# Fitting a helical minibinder to an ABM domain-containing protein

How can helices grip a surface made mostly of loops? This site on an ABM domain-containing protein from Terriglobia mixes phenylalanine and proline rings with an aspartate, asparagines and exposed backbone. A binder must cover greasy surface while compensating polar groups for the water they lose.

Target sequence: MSKTHSLLLAAALLGAALTAPAQQPAARQLYVVTYVDVFPNFAADTNKLLVQMASDSRKDPGSVRFEVLRDVERANHFTIVEVWQSKQAYDAHLMLDHTKQFREKIQPYLGSPFDERLYNPMP

Starting minibinder, 94 residues: KKYTLKELEDIIRYFARKLEELLREYSDPERLERKVEALIDLYVEVLARMGFSLETIIRILRREERKLVRRQDEEKARIVREVFREVERRLRER

Folding the sequences together gives this model.
Amino acid sequence: MSKTHSLLLAAALLGAALTAPAQQPAARQLYVVTYVDVFPNFAADTNKLLVQMASDSRKDPGSVRFEVLRDVERANHFTIVEVWQSKQAYDAHLMLDHTKQFREKIQPYLGSPFDERLYNPMP
Amino acid sequence: KKYTLKELEDIIRYFARKLEELLREYSDPERLERKVEALIDLYVEVLARMGFSLETIIRILRREERKLVRRQDEEKARIVREVFREVERRLRER
Repeated sequence: MSKTHSLLLAAALLGAALTAPAQQPAARQLYVVTYVDVFPNFAADTNKLLVQMASDSRKDPGSVRFEVLRDVERANHFTIVEVWQSKQAYDAHLMLDHTKQFREKIQPYLGSPFDERLYNPMP
Repeated sequence: KKYTLKELEDIIRYFARKLEELLREYSDPERLERKVEALIDLYVEVLARMGFSLETIIRILRREERKLVRRQDEEKARIVREVFREVERRLRER
């Protein structure tokens, strides 16, 4: 994957506070469920990485909930449940240094690719 | 990290088991293809960094391929052979 995305982080300050646009619908919360499968001899290392990543991610802007779960029967299987205030908050979280470092550190432990599933909540 | 021969064998058996799971879980050809592609990408990277000769890796890949093929119907056996050959091909090209 060598495609380069140019993210123009233009801080376009629009200083017209009294001319705020018509109220937009509230951004829909995003639910993310990730299934993690690691080689058995990395289960303890993965547990440590996941606990730290959850702690860091709970501090990220727009984080609503971040839970890491260990499979009851398979010590090398984990599930991450995330709730973000918006898709945009989740996308920003993915670009943070701690998130990138977590993904680099866990990569050699993976016995299957991450299975990340994104959901809209249902009423 | 330096890997032992047993660790190489365990990793390749784990790959074979994960492929078998995908074949059981996904009947939709497009979804199965995407999952299999991601699995191949992962294991090409894993195997490439373990520091074994290509000859050693391929020998174990083919042994585990044969074991898995014997447990599958004809259609799934064809997919297993294609997947293992693709891993071999990508390892040769690195």

All structures and outcomes here come from a structural model and remain unverified by experiment. Each variant makes substitutions in the baseline, the best binder so far.

## The central loops and their surroundings

Binder residues Phe52, in a loop, and Val80, in helix 4, make no lasting target contact. What does Phe52Lys + Val80Ala do?

Prediction: The modelled interface is essentially unchanged, and the baseline stays. Neither replacement engages the target.

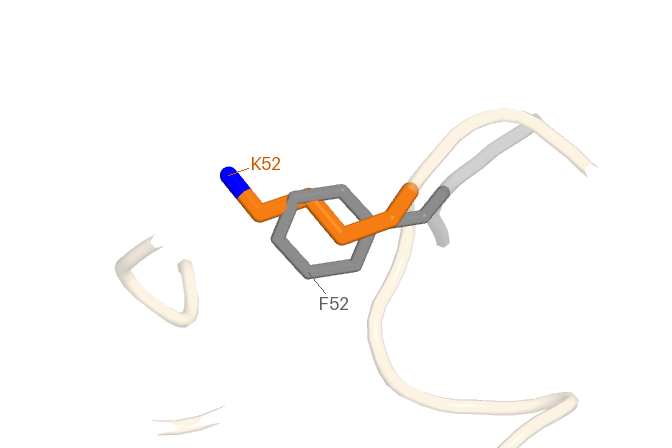
Phe52Lys, with the old side chain gray and the new orange; target residues, blue in other close-ups, are too distant to draw. In every panel, a dashed line is a polar contact in that particular model; only those that persist from model to model count as bonds in the text.

Binder Lys18 forms a salt bridge with target Asp37, while binder Leu39 grazes target Gly111 and Pro113. What follows from Lys18Glu + Leu39Ile?

Prediction: Binding becomes far less likely, and the model finds no reliable placement. Repulsion between glutamate and Asp37 is plausible, though the substitutions are not separated.

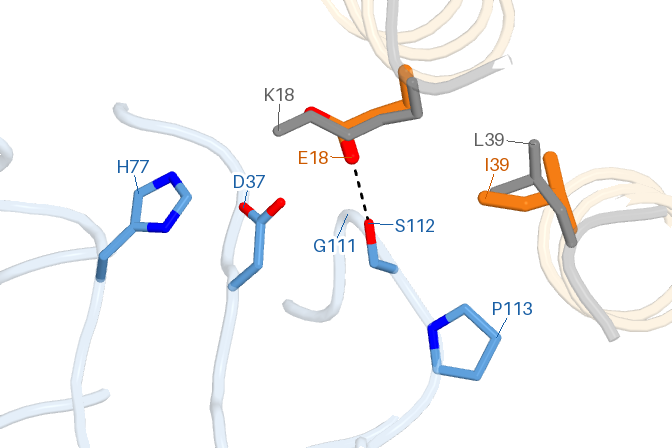
Lys18Glu + Leu39Ile with target Asp37, His77 and Gly111 to Pro113.

Binder Leu42 lies along target Leu110 to Pro113; binder Arg49 rests against target Pro108 and hydrogen-bonds to its backbone. How does Leu42Tyr + Arg49Phe fare?

Prediction: The modelled interface deteriorates. Tyrosine bonds to target Leu110's backbone, but phenylalanine disengages and binder Ala38 loses target Pro113. The losses apparently outweigh the new bond.

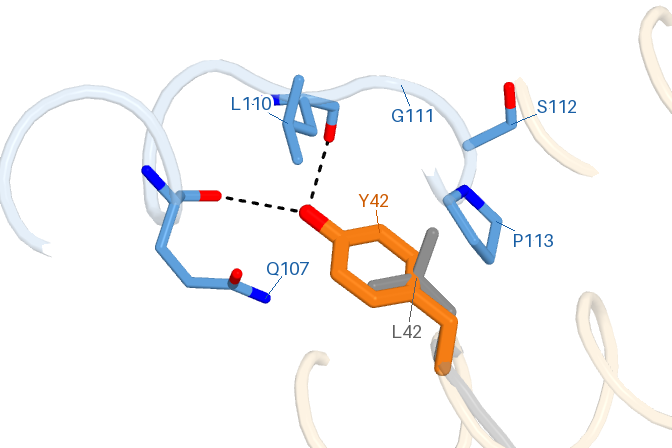
Leu42Tyr beside target Leu110 to Pro113, with the old binder overlaid on the new pose.

Binder Tyr14 hydrogen-bonds to target Asp37 and Asn76 and covers target Phe39, Pro40 and Gly111. Binder Tyr43 and Arg49 bond to the target backbone at Gly111 and Pro108, respectively. What about Tyr14Trp + Tyr43Gln + Arg49Gly?

Prediction: By the model, this variant is far less likely to bind. No dependable pose emerges, perhaps because three hydrogen-bonding side chains change together.

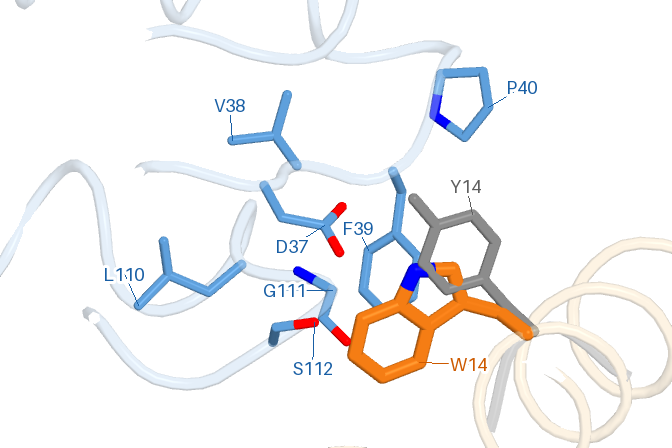
Tyr14Trp overlaid on the earlier pose, near target Asp37, Phe39 and Gly111.

The same two tyrosines both touch target Phe39, and binder Leu39 skims target Gly111. What comes of Tyr14Phe + Leu39Phe + Tyr43Trp?

Prediction: The modelled interface deteriorates sharply, leaving the placement uncertain. Lost hydroxyls or crowding by larger side chains could be responsible.

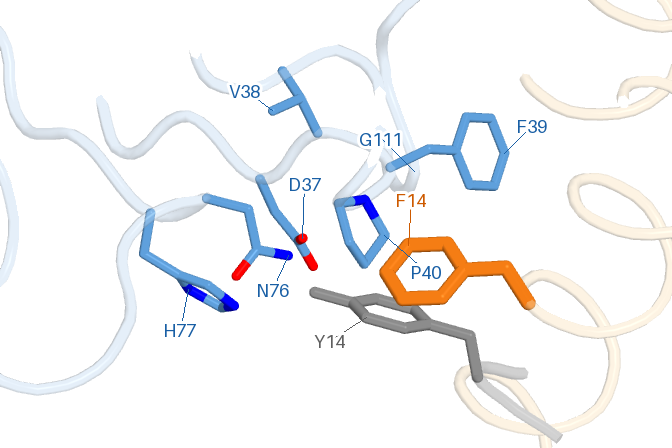
Tyr14Phe with target Asp37, Phe39 and Asn76.

Binder Ile11 sits against target Phe39, and binder Tyr26 brushes target Arg117. What is the effect of Ile11Leu + Tyr26Ser?

Prediction: Binding is much less likely, with no convincing modelled complex. Leucine's different branching may fit Phe39 poorly, but the loop substitution could also matter.

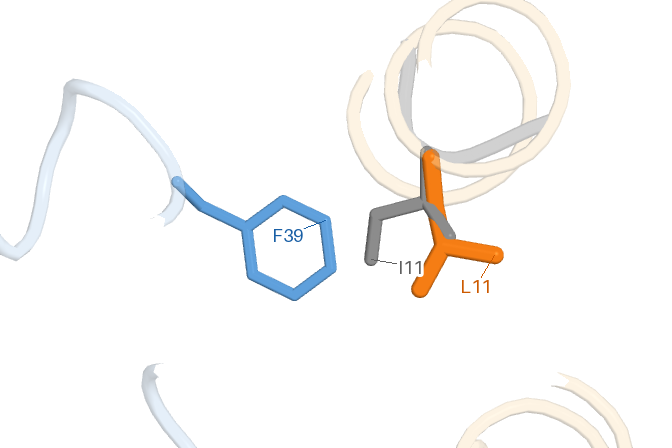
Ile11Leu overlaid on the earlier pose beside target Phe39.

Binder Tyr14 bonds to target Asp37 and Asn76, while binder Leu42 covers target Leu110 to Pro113. How does Tyr14Met + Leu42Val compare?

Prediction: It is far less likely to bind, and the model cannot place it reliably. Methionine lacks the hydroxyl and valine has less reach, so both patches probably suffer.

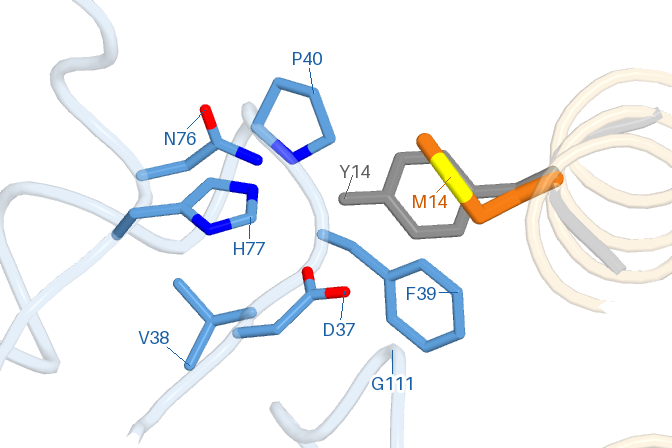
Tyr14Met overlaid on the earlier pose, near target Asp37, Phe39 and Asn76.

## Around target Phe42 and Phe39

Binder Lys1 just reaches target Phe42; binder Ser27 and Arg31 have no persistent target partners. What happens with Lys1Arg + Ser27Pro + Arg31Glu?

Prediction: The modelled interface improves, and this becomes the baseline. Arginine lies against Phe42, although binder Lys35 loses its salt bridge to target Asp115. The flat guanidinium group may suit the ring, while the other substitutions could act through the fold or overall charge.

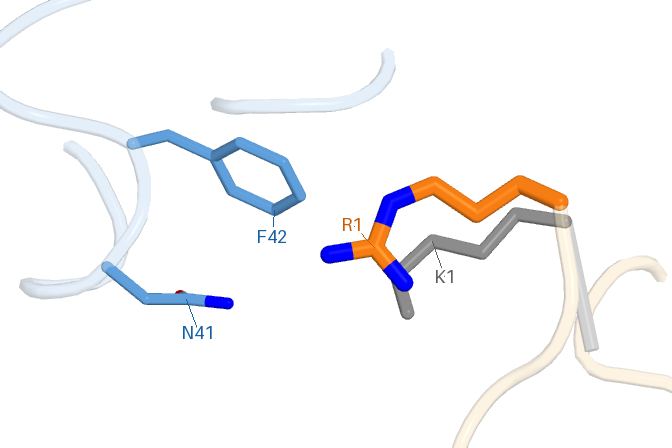
Lys1Arg with target Asn41 and Phe42.

Binder Tyr14 and Val46 both contact target Phe39, with the tyrosine also bonding to target Asp37 and Asn76. What does Tyr14Phe + Val46Ile bring?

Prediction: The modelled interface deteriorates severely, without a trustworthy pose. The missing hydroxyl is a likely cause, though isoleucine's extra bulk cannot be excluded.

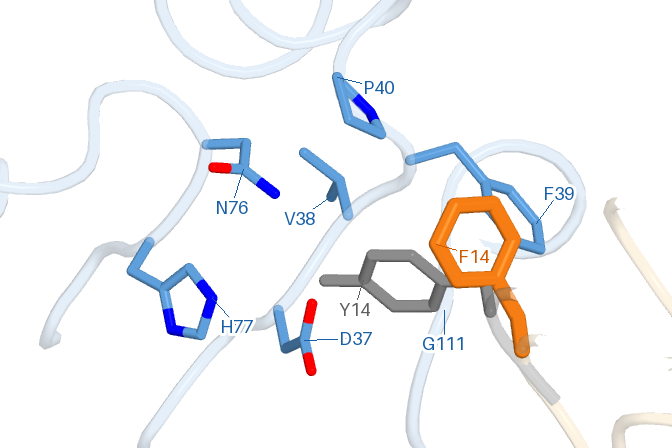
Tyr14Phe among target Asp37, Phe39, Pro40 and Asn76.

Binder Ile11 meets target Phe39, binder Tyr26 grazes target Arg117, and binder Leu42 lines target Leu110 to Pro113. What of Ile11Glu + Tyr26Trp + Leu42Ile?

Prediction: The model makes binding far less likely and settles on no clear arrangement. Burying a carboxylate against Phe39 is one possible penalty.

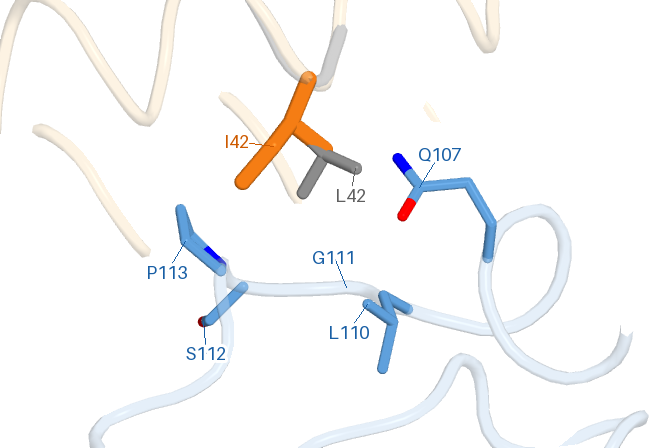
Leu42Ile overlaid on the earlier pose, beside target Leu110 to Pro113.

Binder Arg13 has no stable target contact, and binder Val46 touches target Phe39. Where does Arg13Glu + Val46Thr lead?

Prediction: More likely to bind by the model, this variant becomes the baseline. Threonine lightly touches target Phe39, Gln107 and Pro108, while binder Leu42 loses target Gly111. These contacts do not explain the gain.

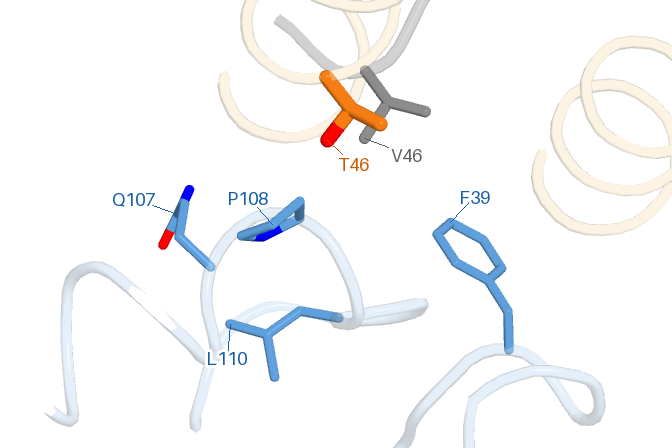
Val46Thr with target Phe39, Gln107, Pro108 and Leu110.

## Target Gly111 and its neighbours

Binder Tyr14 bonds to target Asp37 and Asn76, and binder Tyr43 to target Gly111's backbone. What results from Tyr14His + Tyr43Met?

Prediction: The modelled interface deteriorates greatly, and the pose shifts. Histidine touches target Phe39 and bonds to Gly111's backbone instead of the former partners; methionine disengages. Binder Lys35 and Arg49 regain their bonds to target Asp115 and Pro108, apparently without compensating.

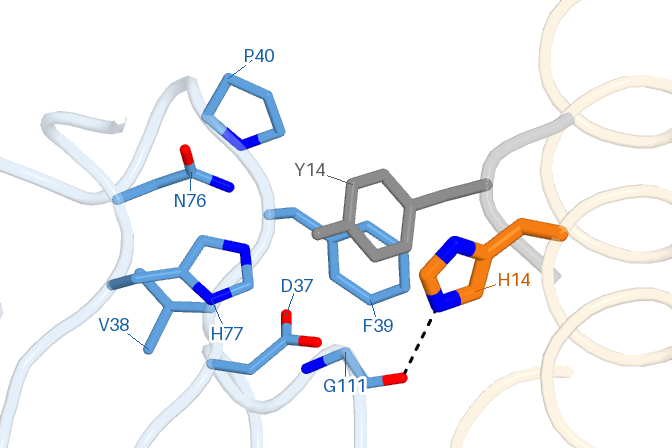
Tyr14His with target Asp37, Phe39, Asn76 and Gly111.

Binder Tyr3 skims target Phe42 and Pro108, while binder Tyr43 contacts target Phe39 and Gly111. How does Tyr3Phe + Tyr43Phe turn out?

Prediction: Binding becomes much less likely in the model. Binder Phe3 settles against Phe42, but binder Phe43 keeps no steady contact, suggesting that the hydroxyl's backbone bond holds this ring in place.

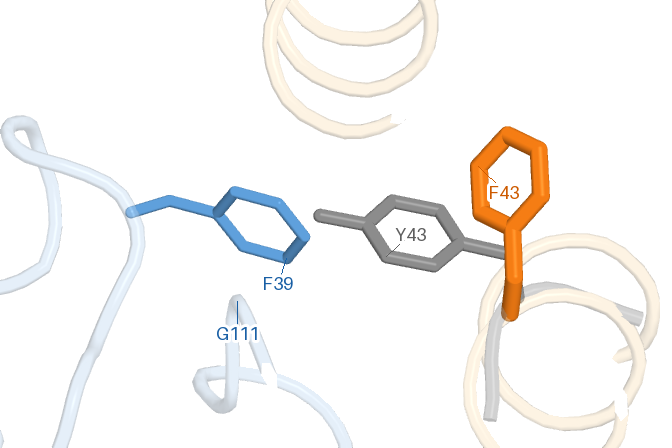
Tyr43Phe with target Phe39 and Gly111.

Binder Arg1 rests on target Phe42, binder Glu7 brushes target Asn41, and binder Leu39 grazes target Gly111 and Pro113. What follows Arg1Tyr + Glu7Arg + Leu39Asn?

Prediction: The modelled interface deteriorates despite added contacts. Binder Arg7 engages target Phe39 and Asn41, binder Asn39 meets Pro113, and binder Lys35 pairs with target Asp115. However, position 1 loses Phe42 and Lys35 approaches the like-charged target Arg117, which may cost more.

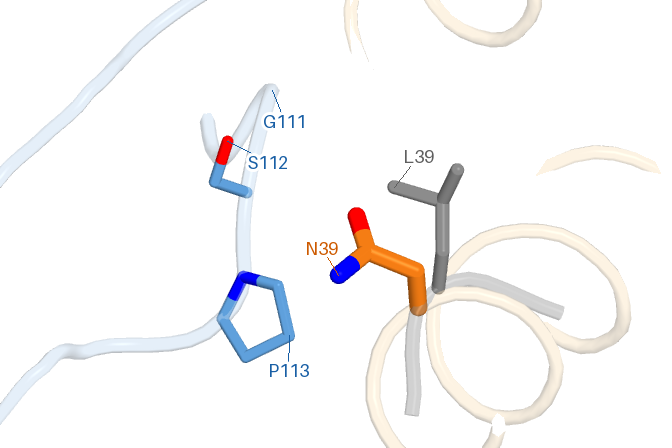
Leu39Asn with target Gly111, Ser112 and Pro113.

Binder Ile11 and Tyr43 share target Phe39, and Tyr43 bonds to target Gly111. What does Ile11Leu + Tyr43Met do?

Prediction: This variant is far less likely to bind, by the model. Leucine retains Phe39, binder Phe15 reaches Phe39 and Gly111, and binder Thr46 bonds to target Gln107. Methionine keeps none of the tyrosine's contacts, probably the larger effect.

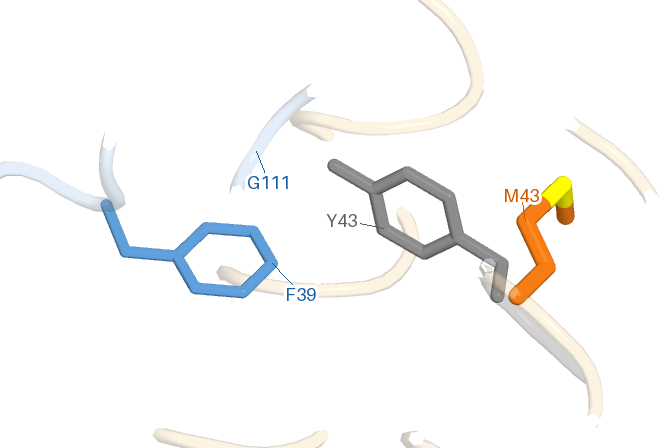
Tyr43Met beside target Phe39 and Gly111.

Binder Arg1 covers target Phe42, binder Tyr14 bridges target Asp37 and Asn76, and binder Leu39 skims target Gly111. How does Arg1Gln + Tyr14Ala + Leu39Gln fare?

Prediction: The modelled interface deteriorates drastically, with no credible placement. Removing both ring and hydroxyl at position 14 is the leading suspect.

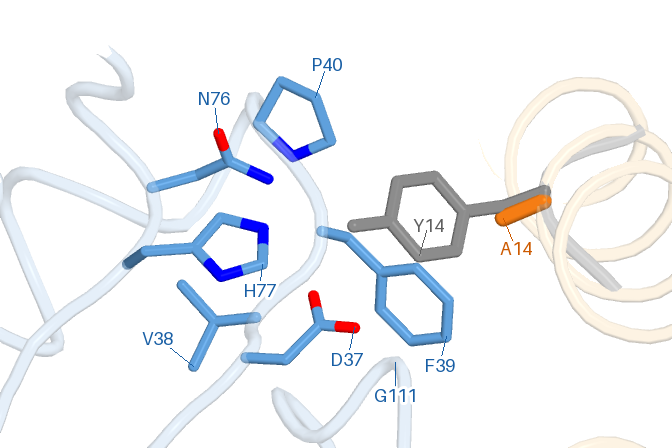
Tyr14Ala overlaid on the earlier pose, near target Asp37, Phe39 and Asn76.

## Along binder helix 2

Binder Arg49 now only brushes target Gln107 and Pro108, and binder Met50 has no regular target contact. What about Arg49Glu + Met50Ser?

Prediction: The modelled interface improves, and both substitutions enter the baseline. Neither new residue engages the target, but binder Tyr3 gains a hydrogen bond to Pro108's backbone, so the benefit may be indirect.

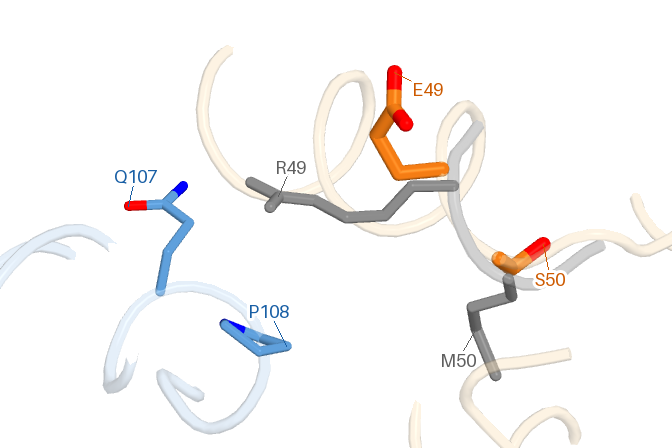
Arg49Glu + Met50Ser with target Gln107 and Pro108.

Binder Leu39 lightly contacts target Gly111 and Pro113; binder Tyr43 holds target Phe39 and Gly111. What comes of Leu39Ala + Tyr43Phe?

Prediction: The model finds binding far less likely. Alanine grazes Pro113 and binder Thr46 meets Phe39, but binder Phe43 again disengages, strengthening the case for the hydroxyl.

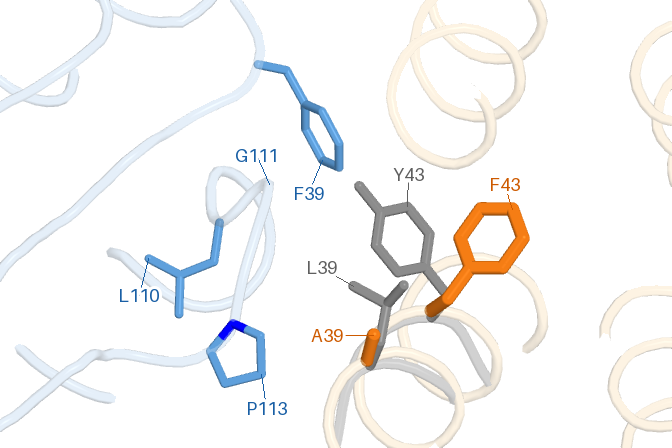
Leu39Ala + Tyr43Phe with target Phe39, Leu110, Gly111 and Pro113.

## The whole interface

The best design carries Lys1Arg + Arg13Glu + Ser27Pro + Arg31Glu + Val46Thr + Arg49Glu + Met50Ser. By the model, it is far more likely to bind than the start, and its interface is confidently predicted.

Final sequence: RKYTLKELEDIIEYFARKLEELLREYPDPEELERKVEALIDLYVETLAESGFSLETIIRILRREERKLVRRQDEEKARIVREVFREVERRLRER

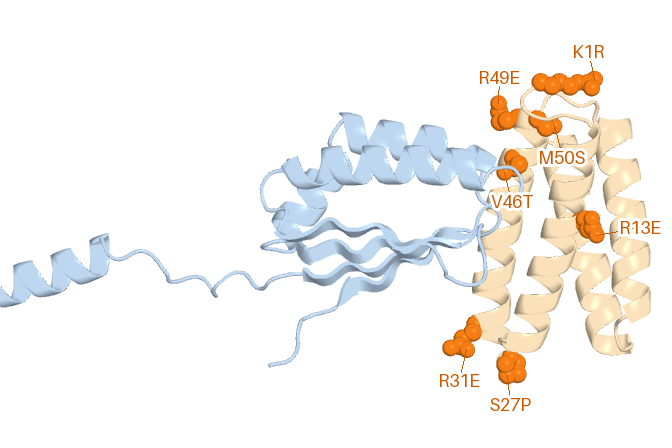
The final complex, with the target pale blue, the binder pale orange and substituted side chains as orange spheres.

The predictions favor two binder tyrosines that cover target Phe39 while satisfying polar groups: Tyr14 bonds to target Asp37 and Asn76, and Tyr43 to target Gly111's backbone. Every variant replacing either fares far worse, even with phenylalanine, although none changes one alone.

Around them, the favored binder keeps aliphatic Ile11 against target Phe39, aliphatic Leu42 against target Leu110, Ser112 and Pro113, and positive Lys18 beside target Asp37. At the rim, binder Tyr3 engages target Phe42 and Pro108, and binder Glu7 bonds to target Asn41. Binder positions 46, 49 and 50 accept polar residues. The predictions argue against removing the central hydroxyls, placing acids at binder positions 11 or 18, or assuming that added contacts will repay the loss of a central one.